A minibinder for the hydrophobic patch of azurin

The surface we are looking at is a largely hydrophobic patch on azurin from Alteromonadaceae. Methionines, a phenylalanine, a tryptophan and a valine lie around a proline–glycine loop, and an 87-residue minibinder covers them with side chains from its strands.

Here is the target: MLVTGLLSFATTANEVEFKVQDTDAQDTNCEVRLEANDRMQFVQKQLFVNSTCETVTVLLQHIGKLPVTAMGHNVVVALASDMQGIAADSFKAGVANHYVTPGDERVIAVSKVIGGGETTRVSFAVAKLDPAQRYVFFCAAPGHWVMMKGELVISR

And here is the starting binder: NRERLAKVVARAVYERFGEEYGIESPDDVLVYIFPVIEDEDGNPYLYAYAQWGKEYVAFRVPEEDIEDFEEVEDEELVDFFKEILDQ

A model of the two together, with the target as the first chain:
Amino acid sequence: MLVTGLLSFATTANEVEFKVQDTDAQDTNCEVRLEANDRMQFVQKQLFVNSTCETVTVLLQHIGKLPVTAMGHNVVVALASDMQGIAADSFKAGVANHYVTPGDERVIAVSKVIGGGETTRVSFAVAKLDPAQRYVFFCAAPGHWVMMKGELVISR
Amino acid sequence: NRERLAKVVARAVYERFGEEYGIESPDDVLVYIFPVIEDEDGNPYLYAYAQWGKEYVAFRVPEEDIEDFEEVEDEELVDFFKEILDQ
């Protein structure tokens, strides 16, 4: 009875994989929390990527109160050396493109832009990361990257 | 008025850096003047960001230094921001 109904919904793989995570230590290490606020800050200055994950999810939470039009934040993952060039394009890209140029191959991940009290997720494949390179996370909203950035650390 | 401040900052950037970077006019400098925000100690400041091509400057002005900007001529404000840019 329960098996037949739930198996039909199990074709929505994301929901099933999340709920049947019986190796919980491994799966819980594949989502990292990032908090942004009304002071144009990320609370976390480092995010730790577990190298054993196939996919890492960044959970971005805006813990402030200001609307997206006043204090909108997103998160972009890229090589440290690419951050300034990506950010320089944000004025032209605009909020509709999440403040990054569509198709920019330097962008490993980009979330949508959120306002206070909102939450969003963005995921990327760990295989895109080279352990010999330095990676960052930053907000691409115009001018925010100067204050809103941190190191993405590959760990075990 | 943040629009006025953006024009003054763009002019200051153009006058300070225009020859070095080949900026053709103040209009080629993209400027963002943010609403006043608080630092870690709760002190209010104005944050300004300007970019041209792949170059940028960013700086903070304590709110107390901006209280009388509306009573100051644009030329004096340009000189004020040029002094900041020289630091």
């Amino acid at each position: 009875m329960l098996v037949t109904g739930l198996l039909s919904f199990a074709t929505t793989a994301n929901e099933v994989e999340f709920k049947v995570q019986d190796t919980d230590a491994q799966d819980t290490n594949c989502e990292v929390r990032l908090e942004a606020n009304d002071r144009m800050q990320f609370v976390q200055k480092q995010l730790f990527v577990n190298s054993t994950c196939e996919t890492v999810t960044v959970l971005l939470q805006h813990i402030g109160k200001l609307p997206v039009t006043a204090m909108g934040h997103n998160v972009v993952v890229a090589l440290a050396s690419d951050m300034q060039g990506i950010a320089a394009d944000s004025f032209k890209a605009g909020v509709a493109n999440h403040y990054v140029t569509p198709g920019d191959e330097r962008v490993i991940a980009v979330s949508k832009v959120i306002g206070g009290g909102e939450t969003t997720r963005v995921s990327f494949a760990v295989a895109k990361l080279d352990p010999a390179q330095r990676y960052v996370f930053f907000c691409a909203a115009p001018g925010h990257w100067v204050m809103m950035k941190g190191e993405l650390v590959i760990s075990r | 008025n943040r629009e006025r401040l953006a024009k003054v900052v763009a002019r200051a950037v153009y006058e300070r850096f225009g020859e070095e970077y080949g900026i053709e006019s103040p209009d080629d400098v993209l400027v963002y003047i943010f609403p006043v925000i608080e630092d870690e100690d709760g002190n209010p400041y104005l944050y300004a960001y300007a970019q041209w091509g792949k170059e940028y400057v960013a700086f903070r002005v304590p709110e107390e230094d901006i209280e009388d900007f509306e009573e100051v001529e644009d030329e004096e404000l340009v000189d004020f921001f040029k002094e900041i840019l020289d630091q």

Every structure here is predicted, and every change in binding is computed from those structures rather than measured. Each candidate is built on the incumbent, the best design so far, and is compared with it.

We begin with Y56V, on the binder's fourth strand, and the modelled interface deteriorates. Tyr56 rests against azurin's Gln84, Trp145 and Val146, whereas valine reaches only Trp145. It is hydrophobic, but probably too short to span this surface.

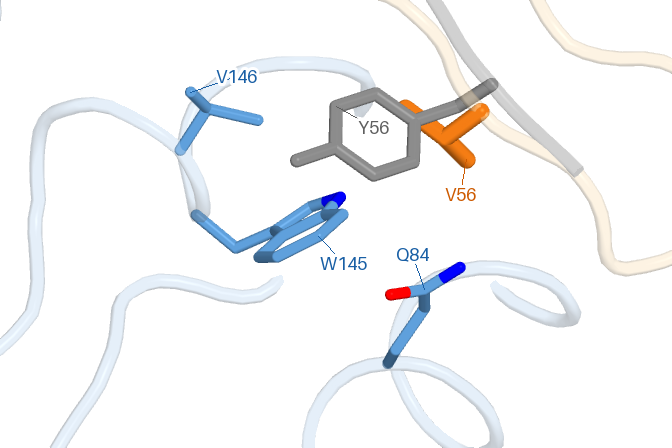
Y56V, with the old side chain in gray, the new one in orange, and azurin's Gln84, Trp145 and Val146 in blue. These views use one predicted model apiece and draw its polar contacts as dashes; the text follows the consensus of the predictions, so the two can differ.

Next, Y47W, on the third strand, is predicted to bind worse. Tyrosine touches azurin's Met40 and Met147 and hydrogen-bonds to its Gly143 backbone. Tryptophan keeps both methionines and adds the target's Val146, but loses the bond, while binder Tyr49 stops packing against azurin's Trp145. The extra bulk apparently fails to repay those losses.

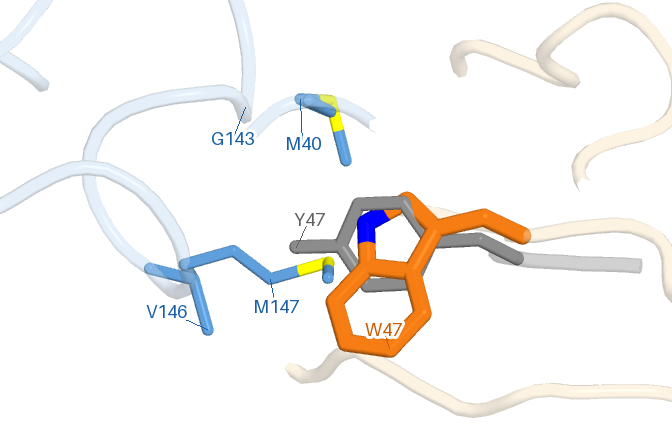
Y47W beside azurin's Met40, Gly143, Val146 and Met147.

With F34W, E40N and Y49A together, predicted binding is far worse. In the incumbent, Phe34 covers azurin's Met40, Gly143 and His144, Tyr49 meets its Phe91, Gly143, Trp145 and Val146, and Glu40 is peripheral. The candidate cannot be placed reliably, so the two aromatic positions are only suspects.

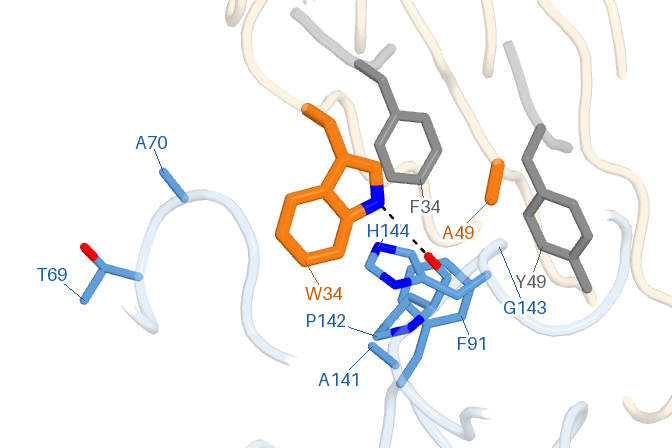
F34W and Y49A near azurin's Phe91, Pro142, Gly143 and His144.

Q51W, on the third strand, makes the modelled interface deteriorate sharply. Glutamine hydrogen-bonds to the backbone of azurin's Ala88 and leans on its Phe91. A rigid indole may be unable to fit there, although no dependable pose is available to check.

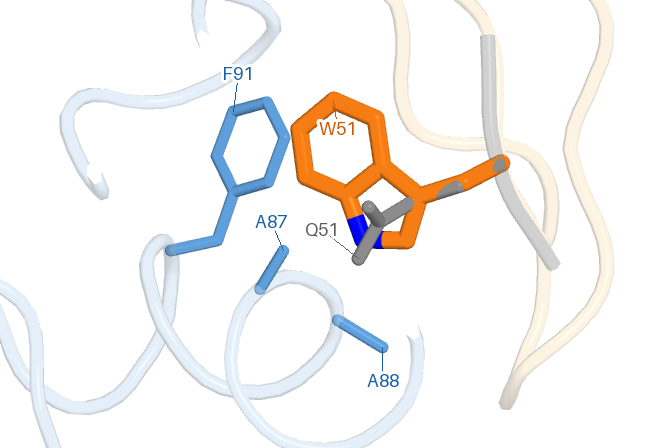
Q51W laid onto the incumbent's pose, near azurin's Ala87, Ala88 and Phe91.

The candidate combining Q51N, Y56K and A58T is predicted to bind much worse. It shortens the amide reaching azurin's Ala88, replaces the ring on its Trp145 with a charge, and adds a hydroxyl beside its Val146. Any of these could hurt, and the resulting geometry is uncertain.

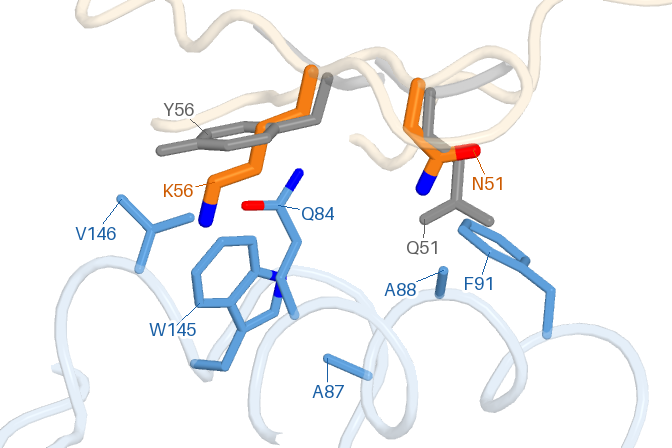
Y56K and Q51N laid onto the incumbent's pose, near azurin's Gln84, Ala88, Phe91 and Trp145.

With Y47P, the modelled interface deteriorates. Proline still touches azurin's Met40 and Met147, and binder Ile37 now reaches the latter too, but the hydrogen bond to the target's Gly143 disappears. Proline also lacks a backbone NH, which may unsettle the strand.

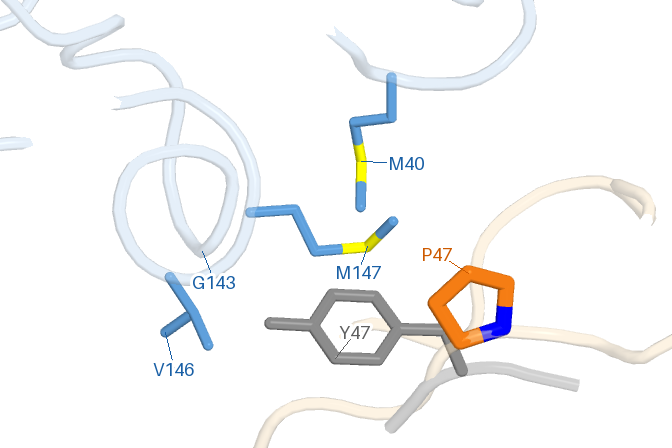
Y47P with azurin's Met40, Gly143, Val146 and Met147.

Now take I37L, on the second strand: the modelled interface improves. Isoleucine only grazes azurin's Asp38, Arg39 and Met71, while leucine settles against its Met40. Moving the branch point outward seems to bring nonpolar surface within reach of that methionine. This candidate replaces the start as the incumbent.

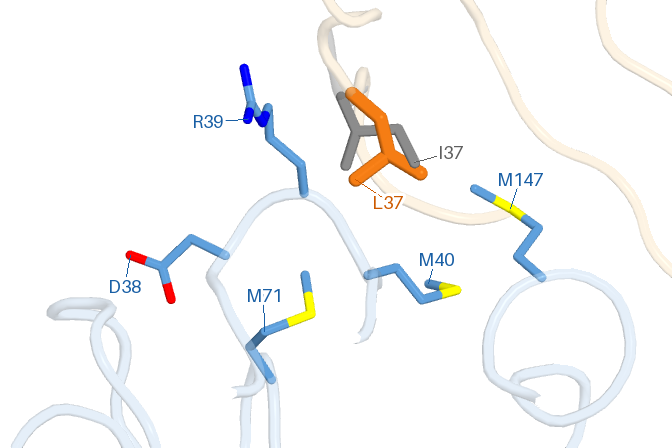
I37L among azurin's Asp38, Arg39, Met40 and Met71.

A58F, on the fourth strand, is predicted to bind worse. Alanine already touches azurin's Val146, and the much larger ring finds no further partner, though binder Gln51 gains packing against the target's Ala88. The contacts alone do not explain the decline.

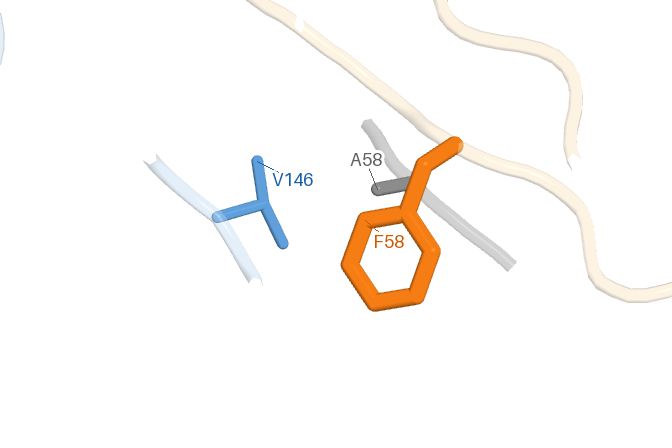
A58F next to azurin's Val146.

When L46F, Y56H and D86S come together, the modelled interface deteriorates. Binder positions 46 and 86 make no lasting target contact, while histidine keeps azurin's Trp145 but gives up its Gln84 and Val146. That loss plausibly outweighs new contacts from Leu37 and Gln51 to the target's Arg39 and Ala88, though it is not isolated.

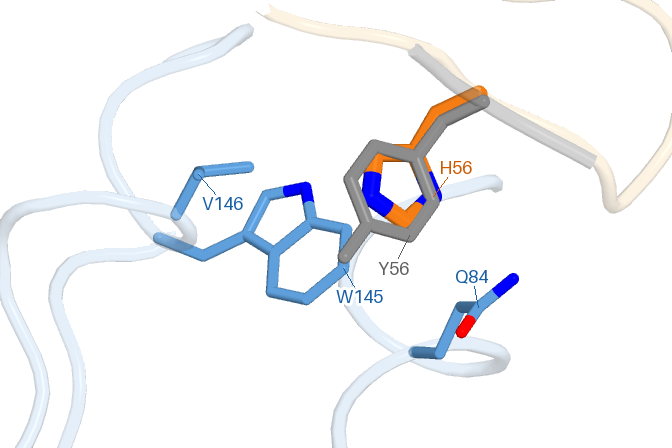
Y56H facing azurin's Gln84, Trp145 and Val146.

Y45D, G53F and R60V give a candidate predicted to bind far worse. The original residues merely brush azurin, around its Arg39, Ala88 and Met147, and no trustworthy pose emerges afterward. Such light contacts explain little; the damage may lie in the binder's own strands or loop.

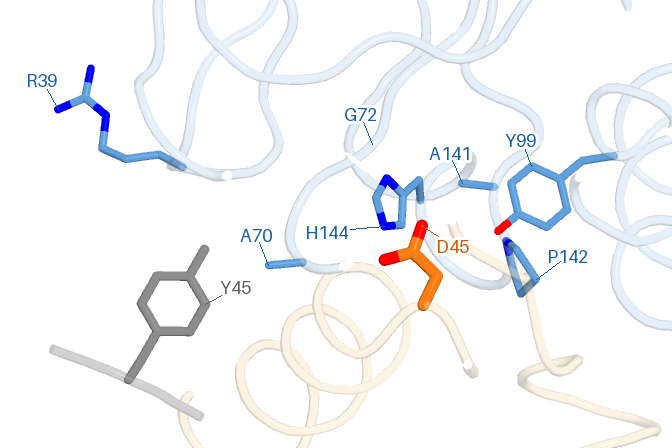
Y45D laid onto the incumbent's pose, with azurin's Arg39, Ala70, Pro142 and His144.

With Y56D, the modelled interface deteriorates severely. The ring lying on azurin's Gln84, Trp145 and Val146 becomes a short carboxylate. Its placement is unresolved, but burying a charge against this mostly nonpolar surface would probably be costly.

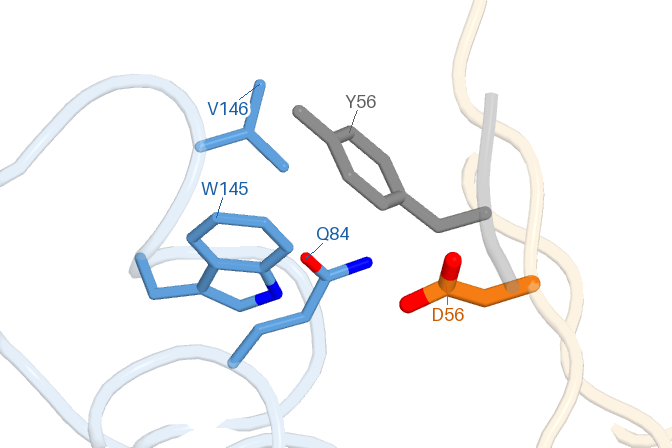
Y56D with azurin's Gln84, Trp145 and Val146.

E38Y, on the second strand, leaves predicted binding essentially unchanged. Glutamate hardly meets azurin's Arg39, whereas the tyrosine variant forms a backbone hydrogen bond with it. Such a bond needs no aromatic ring and brings no evident net gain, so the incumbent keeps Glu38.

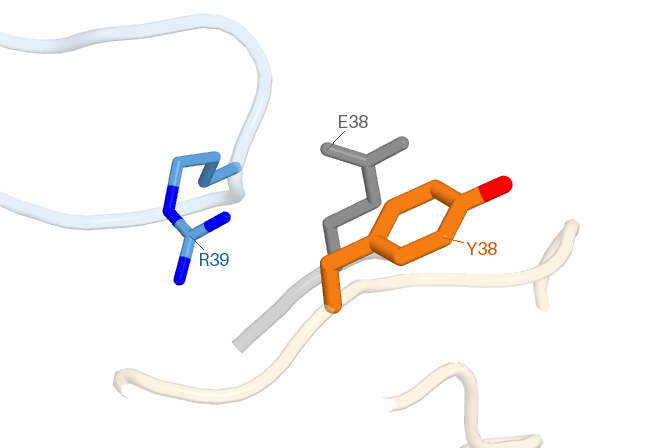
E38Y alongside azurin's Arg39.

The combination of L30R, F34I and A58M is predicted to bind worse. Arginine preserves leucine's contact with azurin's Phe91, and methionine reaches the target's Met40 as well as Val146. Isoleucine, however, keeps Met40 while leaving azurin's Gly143 and His144. Binder Tyr47 also loses its hydrogen bond, and Tyr49 trades packing on the target's Trp145 for Pro142. Removing the Phe34 ring may matter most, but we cannot separate the effects.

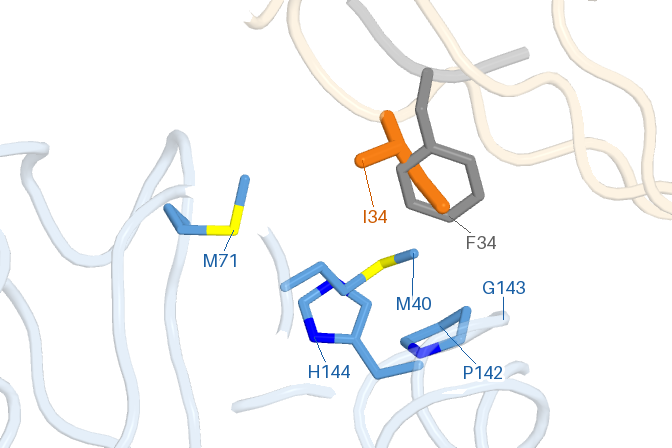
F34I near azurin's Met40, Pro142, Gly143 and His144.

For Y56N, predicted binding is much worse. Asparagine retains azurin's Trp145 but loses its Gln84 and Val146, and added packing by binder Tyr49 and Gln51 does not compensate. Valine keeps the same partner with a milder penalty, suggesting that polarity compounds the loss of size.

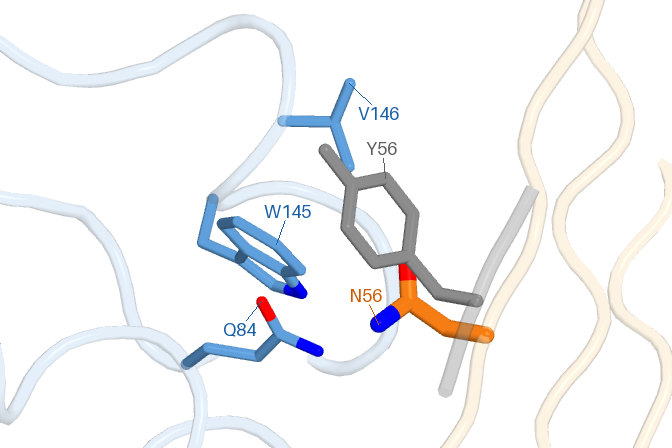
Y56N beside azurin's Gln84, Trp145 and Val146.

Now consider L37I, A58F and F69A: the modelled interface improves. Where leucine touches azurin's Met40, the restored isoleucine meets its Arg39, Met40 and Met71. Phe58 extends from the target's Val146 to Met40 and Met147, while binder position 69, in the second helix, has no persistent target contact. Binder Tyr49 and Gln51 gain packing on azurin's Phe91, although Tyr47 gives up the target's Met40 and Gly143.

Recall that A58F alone fares worse, and that leucine earlier beats isoleucine. These side chains seem to depend on their surroundings, so no single substitution earns the credit. All three pass into the new incumbent.

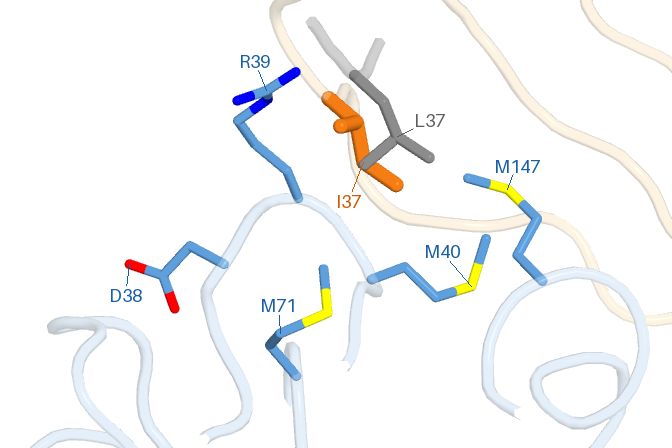
L37I among azurin's Arg39, Met40, Met71 and Met147.

Q51I is predicted to bind far worse. The incumbent's glutamine lies against azurin's Ala88 and Phe91 and hydrogen-bonds to the Ala88 backbone. Isoleucine's side chain cannot make that bond and, like tryptophan, yields no reliable pose. Both results suggest a need for a slender polar group.

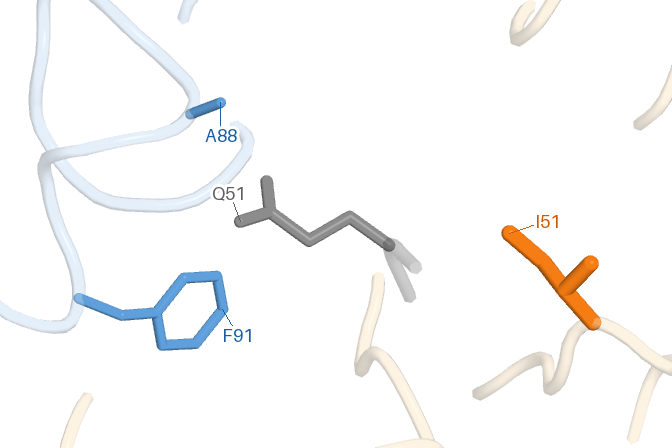
Q51I laid onto the incumbent's pose, beside azurin's Ala88 and Phe91.

With Y49N, on the third strand, the modelled interface deteriorates greatly. Tyrosine spans azurin's Phe91, Gly143, Trp145 and Val146 and hydrogen-bonds to that tryptophan. The new arrangement is uncertain, but asparagine is presumably too small to bridge them.

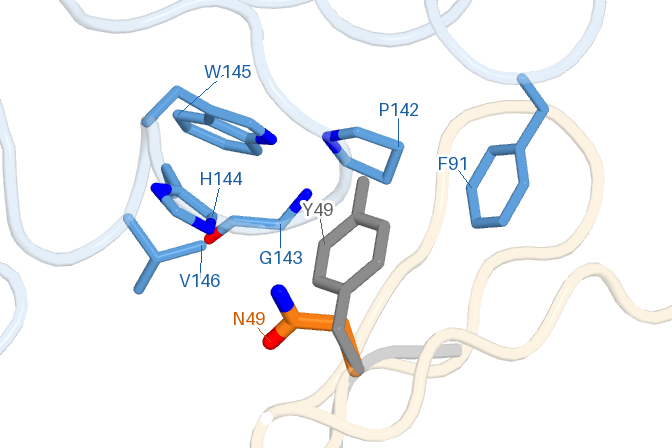
Y49N laid onto the incumbent's pose, among azurin's Phe91, Gly143, Trp145 and Val146.

Y32A, on the first strand, is predicted to bind better. Alanine keeps both of tyrosine's partners, azurin's Phe91 and Pro142, and binder Pro35 gains contact with the target's Met71. Removing the ring may let the neighbouring loop settle closer. This candidate becomes the incumbent.

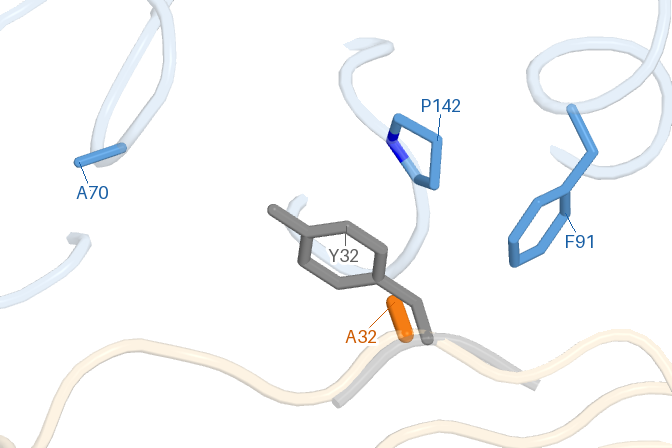
Y32A near azurin's Ala70, Phe91 and Pro142.

That design is the best of the series, and it is predicted to bind far better than the start. It carries Y32A, A58F and F69A, with position 37 back at isoleucine.

Here is its sequence: NRERLAKVVARAVYERFGEEYGIESPDDVLVAIFPVIEDEDGNPYLYAYAQWGKEYVFFRVPEEDIEDAEEVEDEELVDFFKEILDQ

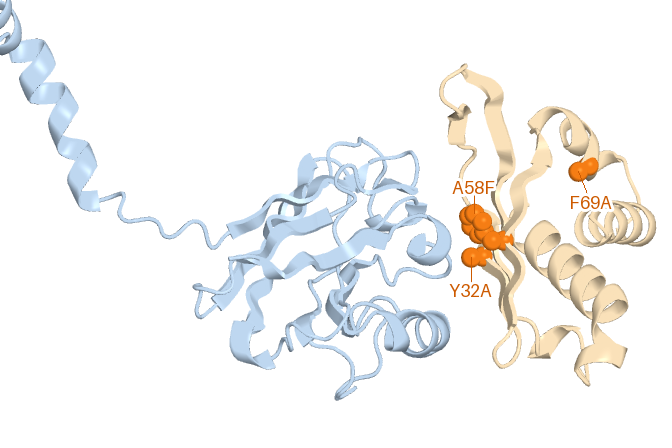
The whole final complex, with azurin in pale blue, the binder in pale orange, and side chains that differ from the start as orange spheres.

So what does this target want? The predictions favor an aromatic core on the binder's strands: Phe34 over azurin's Met40 and Pro142 through His144, Tyr49 between its Phe91 and Trp145, and Tyr56 across its Gln84, Trp145 and Val146. They also favor glutamine at binder position 51, hydrogen-bonded to the target's Ala88 backbone.

Around that core, they favor a small residue at position 32 and a branched hydrophobic one at 37, facing azurin's methionines. Phenylalanine at 58 is favored only in the company of Ile37 and Ala69. Tyrosine is preferred to tryptophan or proline at 47, although its hydrogen bond is absent from the best design. For predicted binding, the things to avoid are shrinking the core rings, putting a charge or small polar group at 56, and replacing Gln51 with a hydrophobic side chain.